An arginine projects from a helix of the target, a PadR family DNA-binding transcriptional regulator from Actinomycetes, at a site otherwise made largely of hydrophobic and acidic residues. A 63-residue minibinder was modelled against this surface, and a script chose substitutions in the binder, each round building on the best sequence so far, the working design. All structures and binding effects described here were predicted by computation, not measured.

Target sequence: MWIDILLLAKLAGEPMHGYELRKAVEASTGHTLSNNSLYPTLRRFVDAGAVSRSAEEQEAKPPRHVYTITDVGRELLHDMLADFPGELALSQEEFLARVGNFGWLNQAERARVLGVRKQALTAEHARLTALAAGQADPWSRAALRHVLGKFDAELRWLAELETEPRRDA

Starting binder: MDAEEELERKLDKANLSPKQKKYVRALFNYFRSYYRENGGSGDSSDSYALKIVMRFLRRRLRR

Here is the predicted structure of the unmutated complex.
């Protein structure tokens, strides 16, 4: 889902060709995006009416396609950002795609997304803490402690994000 | 019991505008295609799409 979010968010900024869109997502995330991920997703957007596609004529070359977000696409983007399902709540990519686009959400919607993430991290941290306590092998414990440290850092960051929407008087 | 028939029944009951119903149908088709392209089956994709659409509707209606 995070790929779909990021593609729509880039198109919400301006119309783009497929290759420009791929580069924009790669540049902003550091993730490599294949044509087998990009173009099936763009087709789904076009078929759903979320994105319009037009051909840009080129001399002596096949036409390029320009993609433009529609009002349907803006509603879809908003709904995907506001919805953070529990089954995705431990995914960093799914969370960061939403946080990076919190400008689309009101304060209550942001709080719900952060709450889902916090609940999932807290539950997984408790599970891994119990697992580490039962681990006799010192190398396995060291690996688990490192993972727990990452969860601790993430939970601290969530606390910072929870204060970000505060309004100044 | 077809997922599309269930969707239409729920849309008829939800007191939605024609524009909102059009949007919900677009959502259903989008998520059905999404699931199928990410390793889902045809029957599973209808159930997945309906689940997602119903979650979005419940969230909107409970505001």
């Amino acid at each position: 889902m995070w790929i779909d979010i990021l593609l729509l968010a880039k198109l919400a900024g301006e119309p783009m060709h497929g290759y420009e869109l791929r580069k924009a997502v790669e540049a902003s995330t550091g993730h490599t995006l294949s044509n087998n991920s990009l173009y099936p997703t763009l087709r789904r957007f076009v078929d759903a009416g979320a994105v319009s596609r037009s051909a840009e004529e080129q001399e002596a070359k096949p036409p390029r396609h320009v993609y433009t977000i529609t009002d349907v696409g803006r509603e879809l983007l908003h709904d995907m950002l506001a919805d953070f399902p529990g089954e995705l709540a431990l995914s960093q990519e799914e969370f960061l795609a939403r946080v990076g686009n919190f400008g689309w959400l009101n304060q209550a919607e942001r709080a719900r997304v952060l709450g889902v993430r916090k609940q999932a991290l807290t539950a997984e941290h408790a599970r891994l803490t119990a697992l580490a306590a039962g681990q006799a092998d010192p190398w396995s414990r060291a690996a688990l402690r490192h993972v727990l440290g990452k969860f601790d850092a993430e939970l601290r960051w969530l606390a910072e994000l929870e204060t970000e929407p505060r309004r100044d008087a | 019991m077809d997922a599309e028939e269930e969707l239409e029944r729920k849309l008829d009951k939800a007191n939605l505008s024609p524009k909102q119903k059009k949007y919900v149908r677009a959502l259903f088709n989008y998520f059905r295609s999404y699931y199928r392209e990410n390793g889902g089956s045809g029957d599973s994709s209808d159930s997945y799409a309906l689940k997602i659409v119903m979650r979005f509707l419940r969230r909107r209606l409970r505001r």

## Round 1: Glu37Asp

Glu37, on the binder's second helix, formed salt bridges with target Arg43 and Arg44 and lay against the latter. Shortening it to aspartate improved predicted binding, and the substitution was carried forward. Asp37 engaged only Arg44, perhaps holding its charge there with less flexibility. Elsewhere, binder Phe56 gained target Met80 and binder Arg59 gained target Asp83, while binder Arg63 lost target Glu109.

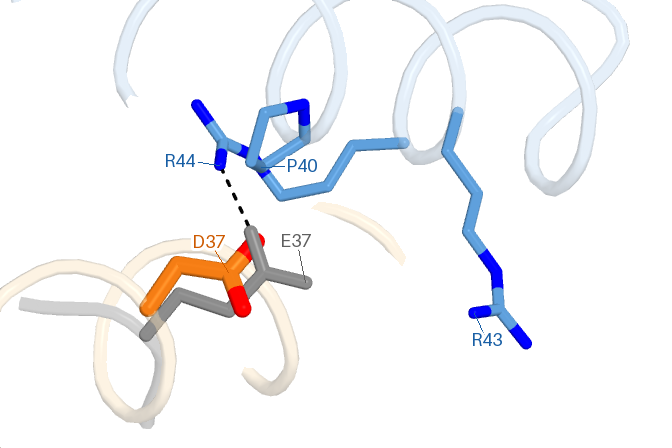
Glu37Asp, with the old side chain gray, the new one orange, and target Pro40, Arg43 and Arg44 blue. Only one of the repeated predictions is pictured each time, with dashes for its possible hydrogen bonds; some don't hold up in repeat predictions, and the text doesn't count them.

## Round 2: Val53Ala

Val53, on the binder's third helix, had no persistent contact with the target. With alanine there, predicted affinity decreased. Ala53 found no partner either, but binder Phe56 and Arg59 slipped off target Met80 and Ala82, respectively, so the valine may have supported its neighbours.

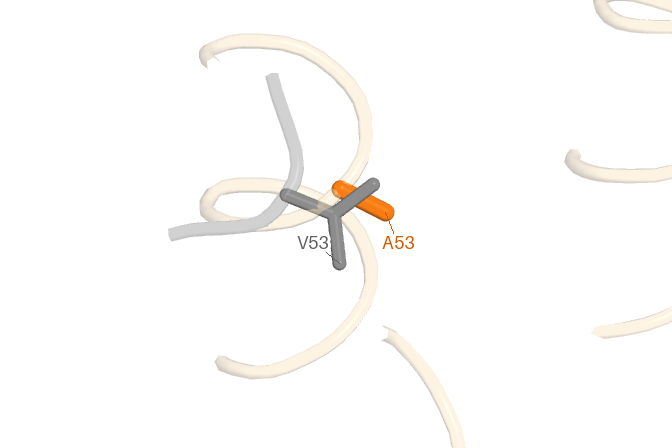
Val53Ala, with no target residue near enough to draw.

## Round 3: Phe56His and Arg60Asn

Binder Phe56 rested against target Asp79, Met80 and Asp83, and Arg60, a turn along, paired with target Glu75 and Asp79. When both were replaced, the modelled interaction got weaker. His56 made only a hydrogen bond to target Asp79, Asn60 had no lasting partner, and binder Arg59 lost target Ala82 and Asp83. Lost packing, lost charge pairing or both could have been responsible.

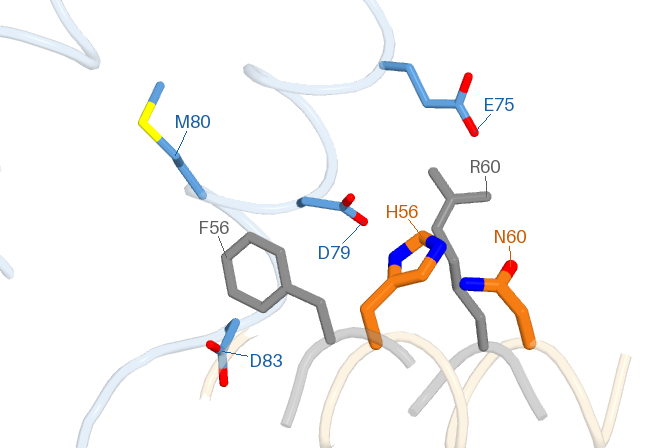
Phe56His and Arg60Asn beside target Glu75, Asp79, Met80 and Asp83.

## Round 4: Ser33Tyr and Lys51Tyr

Binder Ser33 touched target Arg44, while binder Lys51 formed a salt bridge with target Glu87. The variant with two new tyrosines was predicted to bind far more weakly. Tyr33 still met the arginine, but binder Asp37 no longer lay against it, and Tyr51 made no stable contact. Crowding at the arginine and the missing salt bridge were both plausible causes.

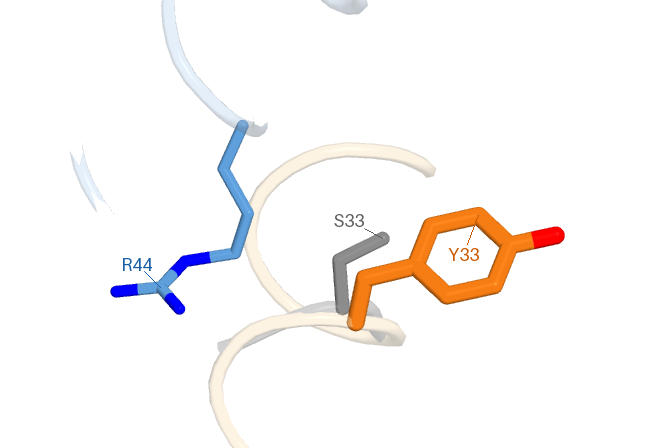
Ser33Tyr next to target Arg44.

## Round 5: Tyr30His and Asp37Asn

Tyr30, on the binder's second helix, sat among target Arg44, Phe45, Ala48 and Leu76 and hydrogen-bonded to target Asp4; binder Asp37 paired with the same arginine. Predicted binding was greatly reduced by the two substitutions. The binder could no longer be placed reliably. A smaller ring and a neutralized charge may each have contributed.

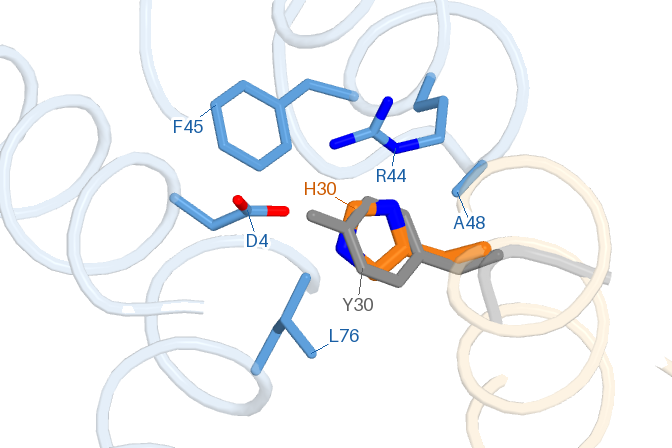
Tyr30His, laid onto the earlier design's pose, with target Asp4, Arg44, Phe45, Ala48 and Leu76.

## Round 6: Phe56Lys

Lysine replaced the binder ring that lay across target Asp79, Met80 and Asp83. Predicted affinity decreased sharply. Lys56 formed salt bridges with both aspartates but did not touch the methionine, and binder Tyr23, Lys51 and Arg55 each lost an interaction. Even between acids, this position apparently needed nonpolar packing more than complementary charge.

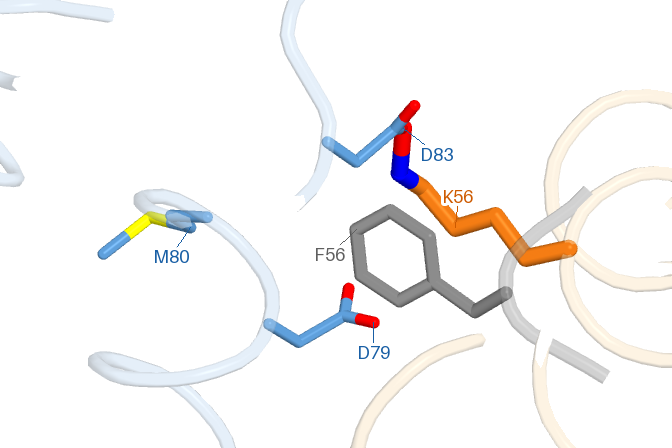
Phe56Lys facing target Asp79, Met80 and Asp83.

## Round 7: Tyr30Thr

Binder Tyr30, which reached target Asp4 and the pocket around target Phe45, was now changed alone. The modelled interaction got much weaker, and no dependable binding geometry emerged. Threonine retains a hydroxyl, but was probably too short to fill the pocket or reach the aspartate.

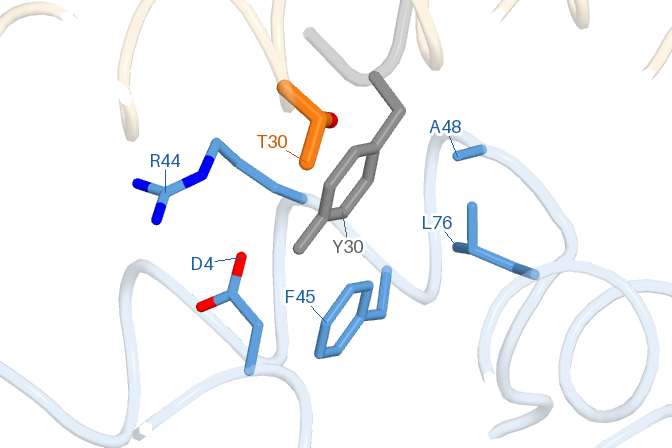
Tyr30Thr with target Asp4, Arg44, Phe45, Ala48 and Leu76.

## Round 8: Tyr30Asn and Arg55Phe

This round exchanged the binder's pocket tyrosine together with its Arg55, which leaned on target Asp83 and paired with its charge. Predicted binding was far weaker. The placement was too uncertain for contacts to be read. Given round 7, losing the tyrosine might have sufficed, leaving the effect of Phe55 unknown.

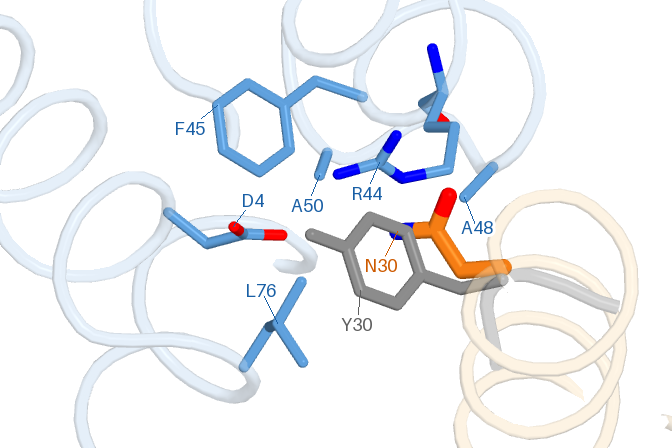
Tyr30Asn, superposed on the earlier design's pose, with target Asp4, Arg44, Phe45, Ala48, Ala50 and Leu76.

## Round 9: Asp37Tyr

Binder Asp37, the salt-bridge partner of target Arg44, became tyrosine. A large decrease in predicted affinity followed. Tyr37 lay against target Pro40 and hydrogen-bonded to the backbone of target Asn36, while binder Lys51 and Phe56 lost target Glu87 and Met80, respectively. The new contacts seemingly could not replace the charge pair.

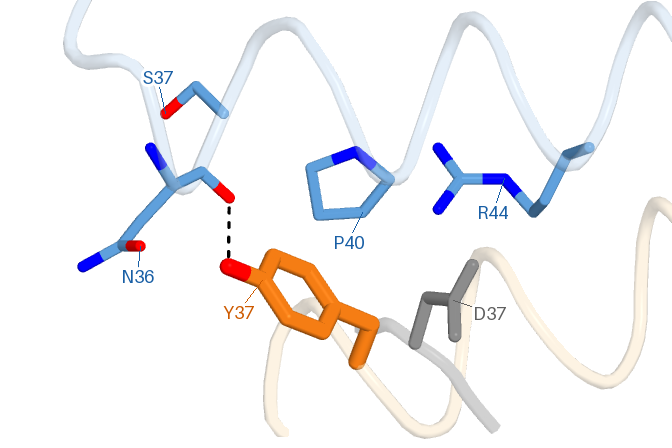
Asp37Tyr near target Asn36, Ser37, Pro40 and Arg44.

## Round 10: Asp37His

Histidine was next tried in place of the same aspartate opposite target Arg44. Predicted binding was again much reduced. His37 had no consistent partner, and several contacts on the binder's third helix disappeared. Taken together, the variants at this position suggested a preference for negative charge, best carried on a short side chain.

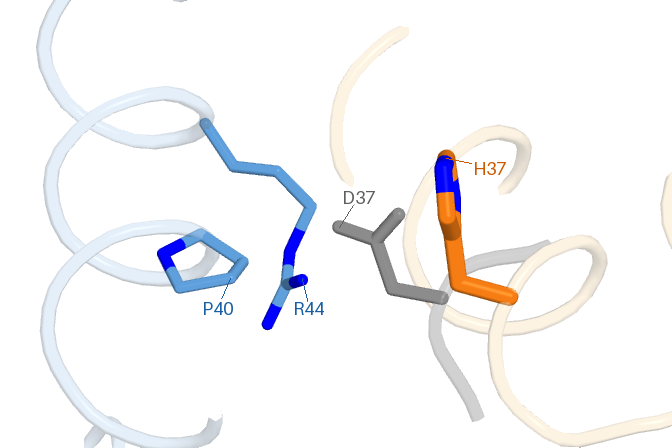
Asp37His near target Pro40 and Arg44.

## Round 11: Phe31Leu

Phe31, on the binder's second helix, nestled against target Met1 and Leu76. The leucine variant was predicted to bind more weakly. Leu31 only grazed the methionine, and although binder Tyr48 gained a hydrogen bond to target Glu87, other contacts fell away. Leucine is hydrophobic too, but probably lacked the ring's reach.

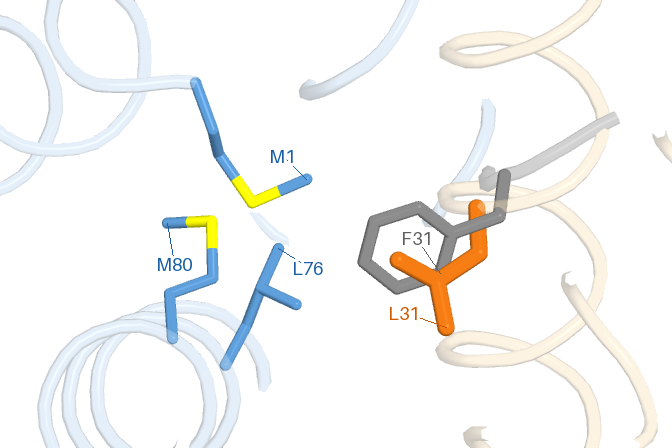
Phe31Leu with target Met1, Leu76 and Met80.

## Round 12: Arg55Trp

Binder Arg55 met target Asp83 through both packing and a salt bridge. With tryptophan in its place, the modelled interaction got far weaker. Trp55 still touched the aspartate but could not pair with its charge, and contacts with target Met80, Ala82 and Glu87 were lost. The missing charge, the added bulk or both may have unsettled the binder's third helix.

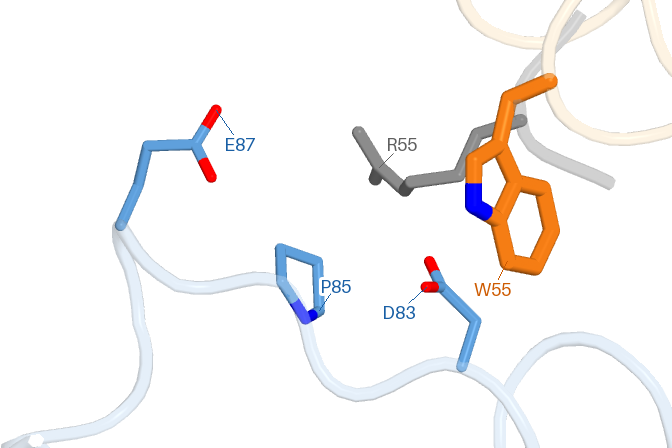
Arg55Trp beside target Asp83, Pro85 and Glu87.

## Round 13: Tyr23Gln

Tyr23, on the binder's second helix, lay on target Val72 and Glu75, hydrogen-bonding to target Asp79 and the backbone of target Glu75 and Leu76. Glutamine decreased predicted affinity steeply. No trustworthy arrangement of the complex was found. A flexible amide can form hydrogen bonds, but presumably could not reproduce the ring's fit.

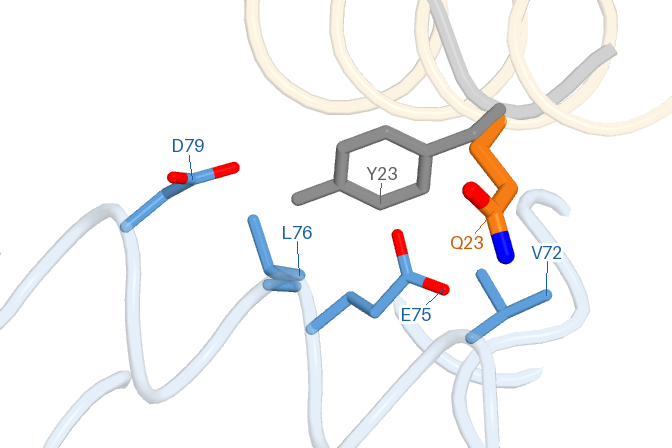
Tyr23Gln, laid onto the earlier design's pose, with target Val72, Glu75, Leu76 and Asp79.

## Round 14: Lys19Pro and Tyr23Ala

Binder Lys19 had no regular target partner, whereas Tyr23, a turn along, gripped the target helix bearing Glu75 and Asp79. Predicted binding was weaker with the pair replaced. The binder docked differently, with Ala23 against target Asp47 and Pro19 making no sustained contact. This rearrangement may explain why the loss was milder than with glutamine, though neither substitution's share could be separated.

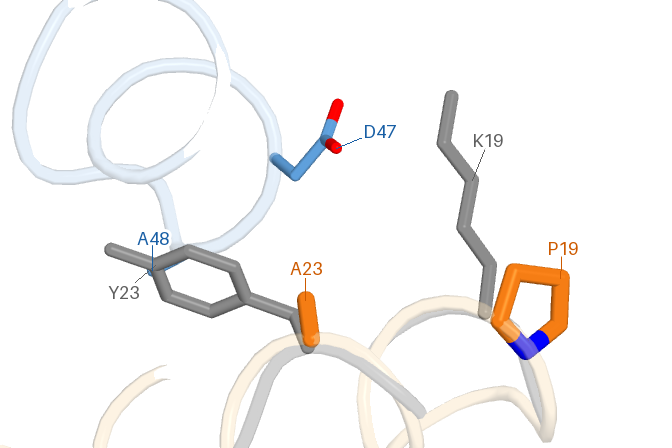
Tyr23Ala and Lys19Pro, with the old binder laid onto the new pose, near target Asp47 and Ala48.

## Round 15: Tyr30Leu

Leucine took the place of binder Tyr30 among target Asp4, Arg44, Phe45, Ala48 and Leu76. This design was predicted to bind much more weakly, and its position on the target was unresolved. Since neither a hydroxyl nor a hydrophobic side chain had sufficed, the pocket likely favored tyrosine's combination of length, ring and polar tip.

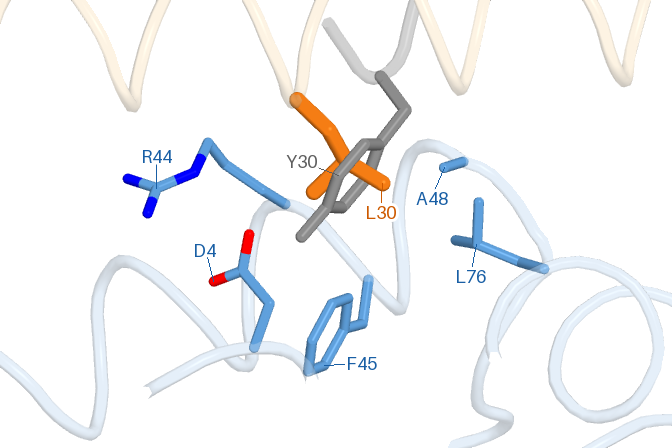
Tyr30Leu with target Asp4, Arg44, Phe45, Ala48 and Leu76.

## Round 16: Asn38Gln

Asn38, on the binder's second helix, only brushed target Arg44. Lengthening it left predicted binding essentially unchanged, and the working design kept asparagine. Gln38 had no steady partner, and binder Asp37 lost its packing against the arginine but kept the salt bridge. Either amide appeared peripheral.

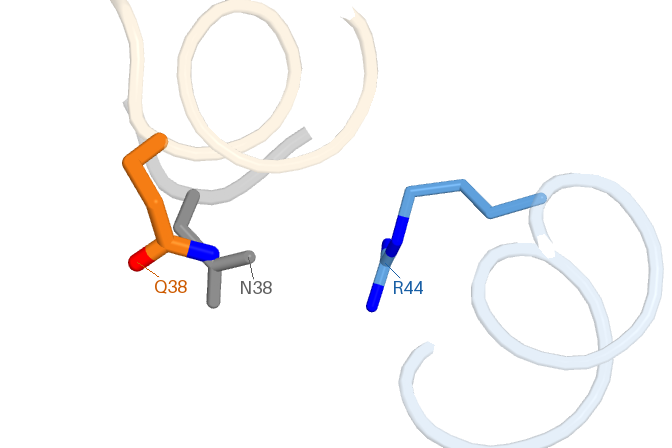
Asn38Gln near target Arg44.

## Round 17: Asp46Gly and Phe56Met

On the binder's third helix, Asp46 made no lasting target contact, while Phe56 covered target Asp79, Met80 and Asp83. The modelled interaction got stronger, and both substitutions entered the working design. Met56 kept the ring's partners, Gly46 gained none, and binder Arg55 lost its packing against target Asp83. Flexible methionine may have fitted better, but the contacts did not explain the gain, and neither substitution was tested alone.

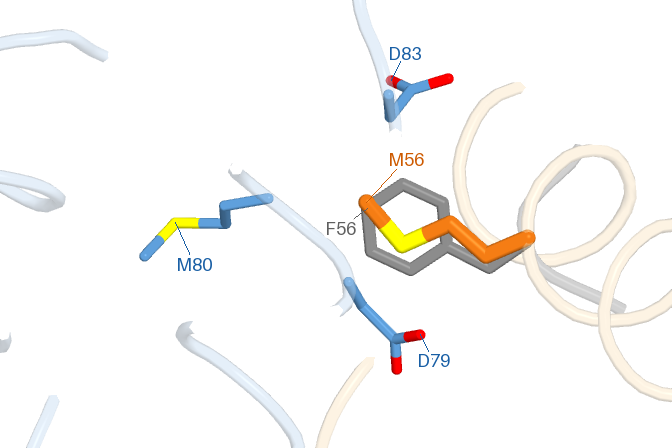
Phe56Met against target Asp79, Met80 and Asp83.

## The final design and what the target favored

The best design came from round 17. It carried Glu37Asp, Asp46Gly and Phe56Met and was predicted to bind far more tightly than the starting binder, with a confidently modelled interface.

Final binder: MDAEEELERKLDKANLSPKQKKYVRALFNYFRSYYRDNGGSGDSSGSYALKIVMRMLRRRLRR

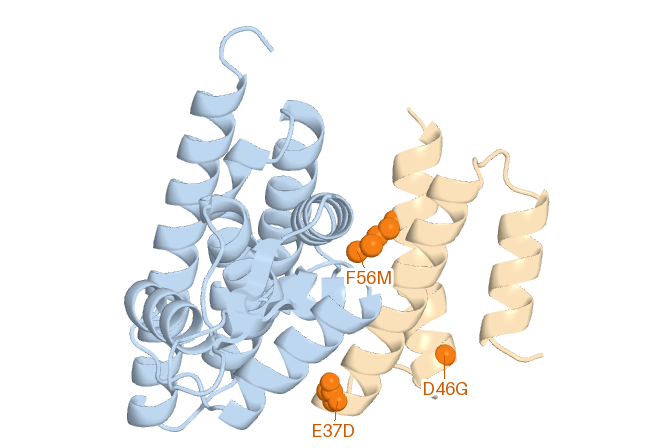
The final complex, target pale blue and binder pale orange, with side chains that differ from the start as orange spheres.

On the binder's second helix, the predictions favored aromatic residues: Tyr23 against target Val72, Glu75 and Asp79, Tyr30 in the pocket beside target Asp4, and Phe31 on target Met1 and Leu76. Binder Tyr34 also touched target Met1, Asp4 and Arg44, but was never varied. Opposite target Arg44, a short acid did best at binder position 37.

On the third helix, they favored a sizeable nonpolar residue at binder position 56, reaching target Met80. Around it, binder Arg55, Arg59 and Arg60 met the acidic patch of target Glu75, Asp79 and Asp83, although of these arginines only Arg55 was tested alone. The predictions argued against shrinking the tested aromatics, removing the charge at binder position 37 or 55, putting lysine at 56, or trimming binder Val53 merely because it lacked a target contact.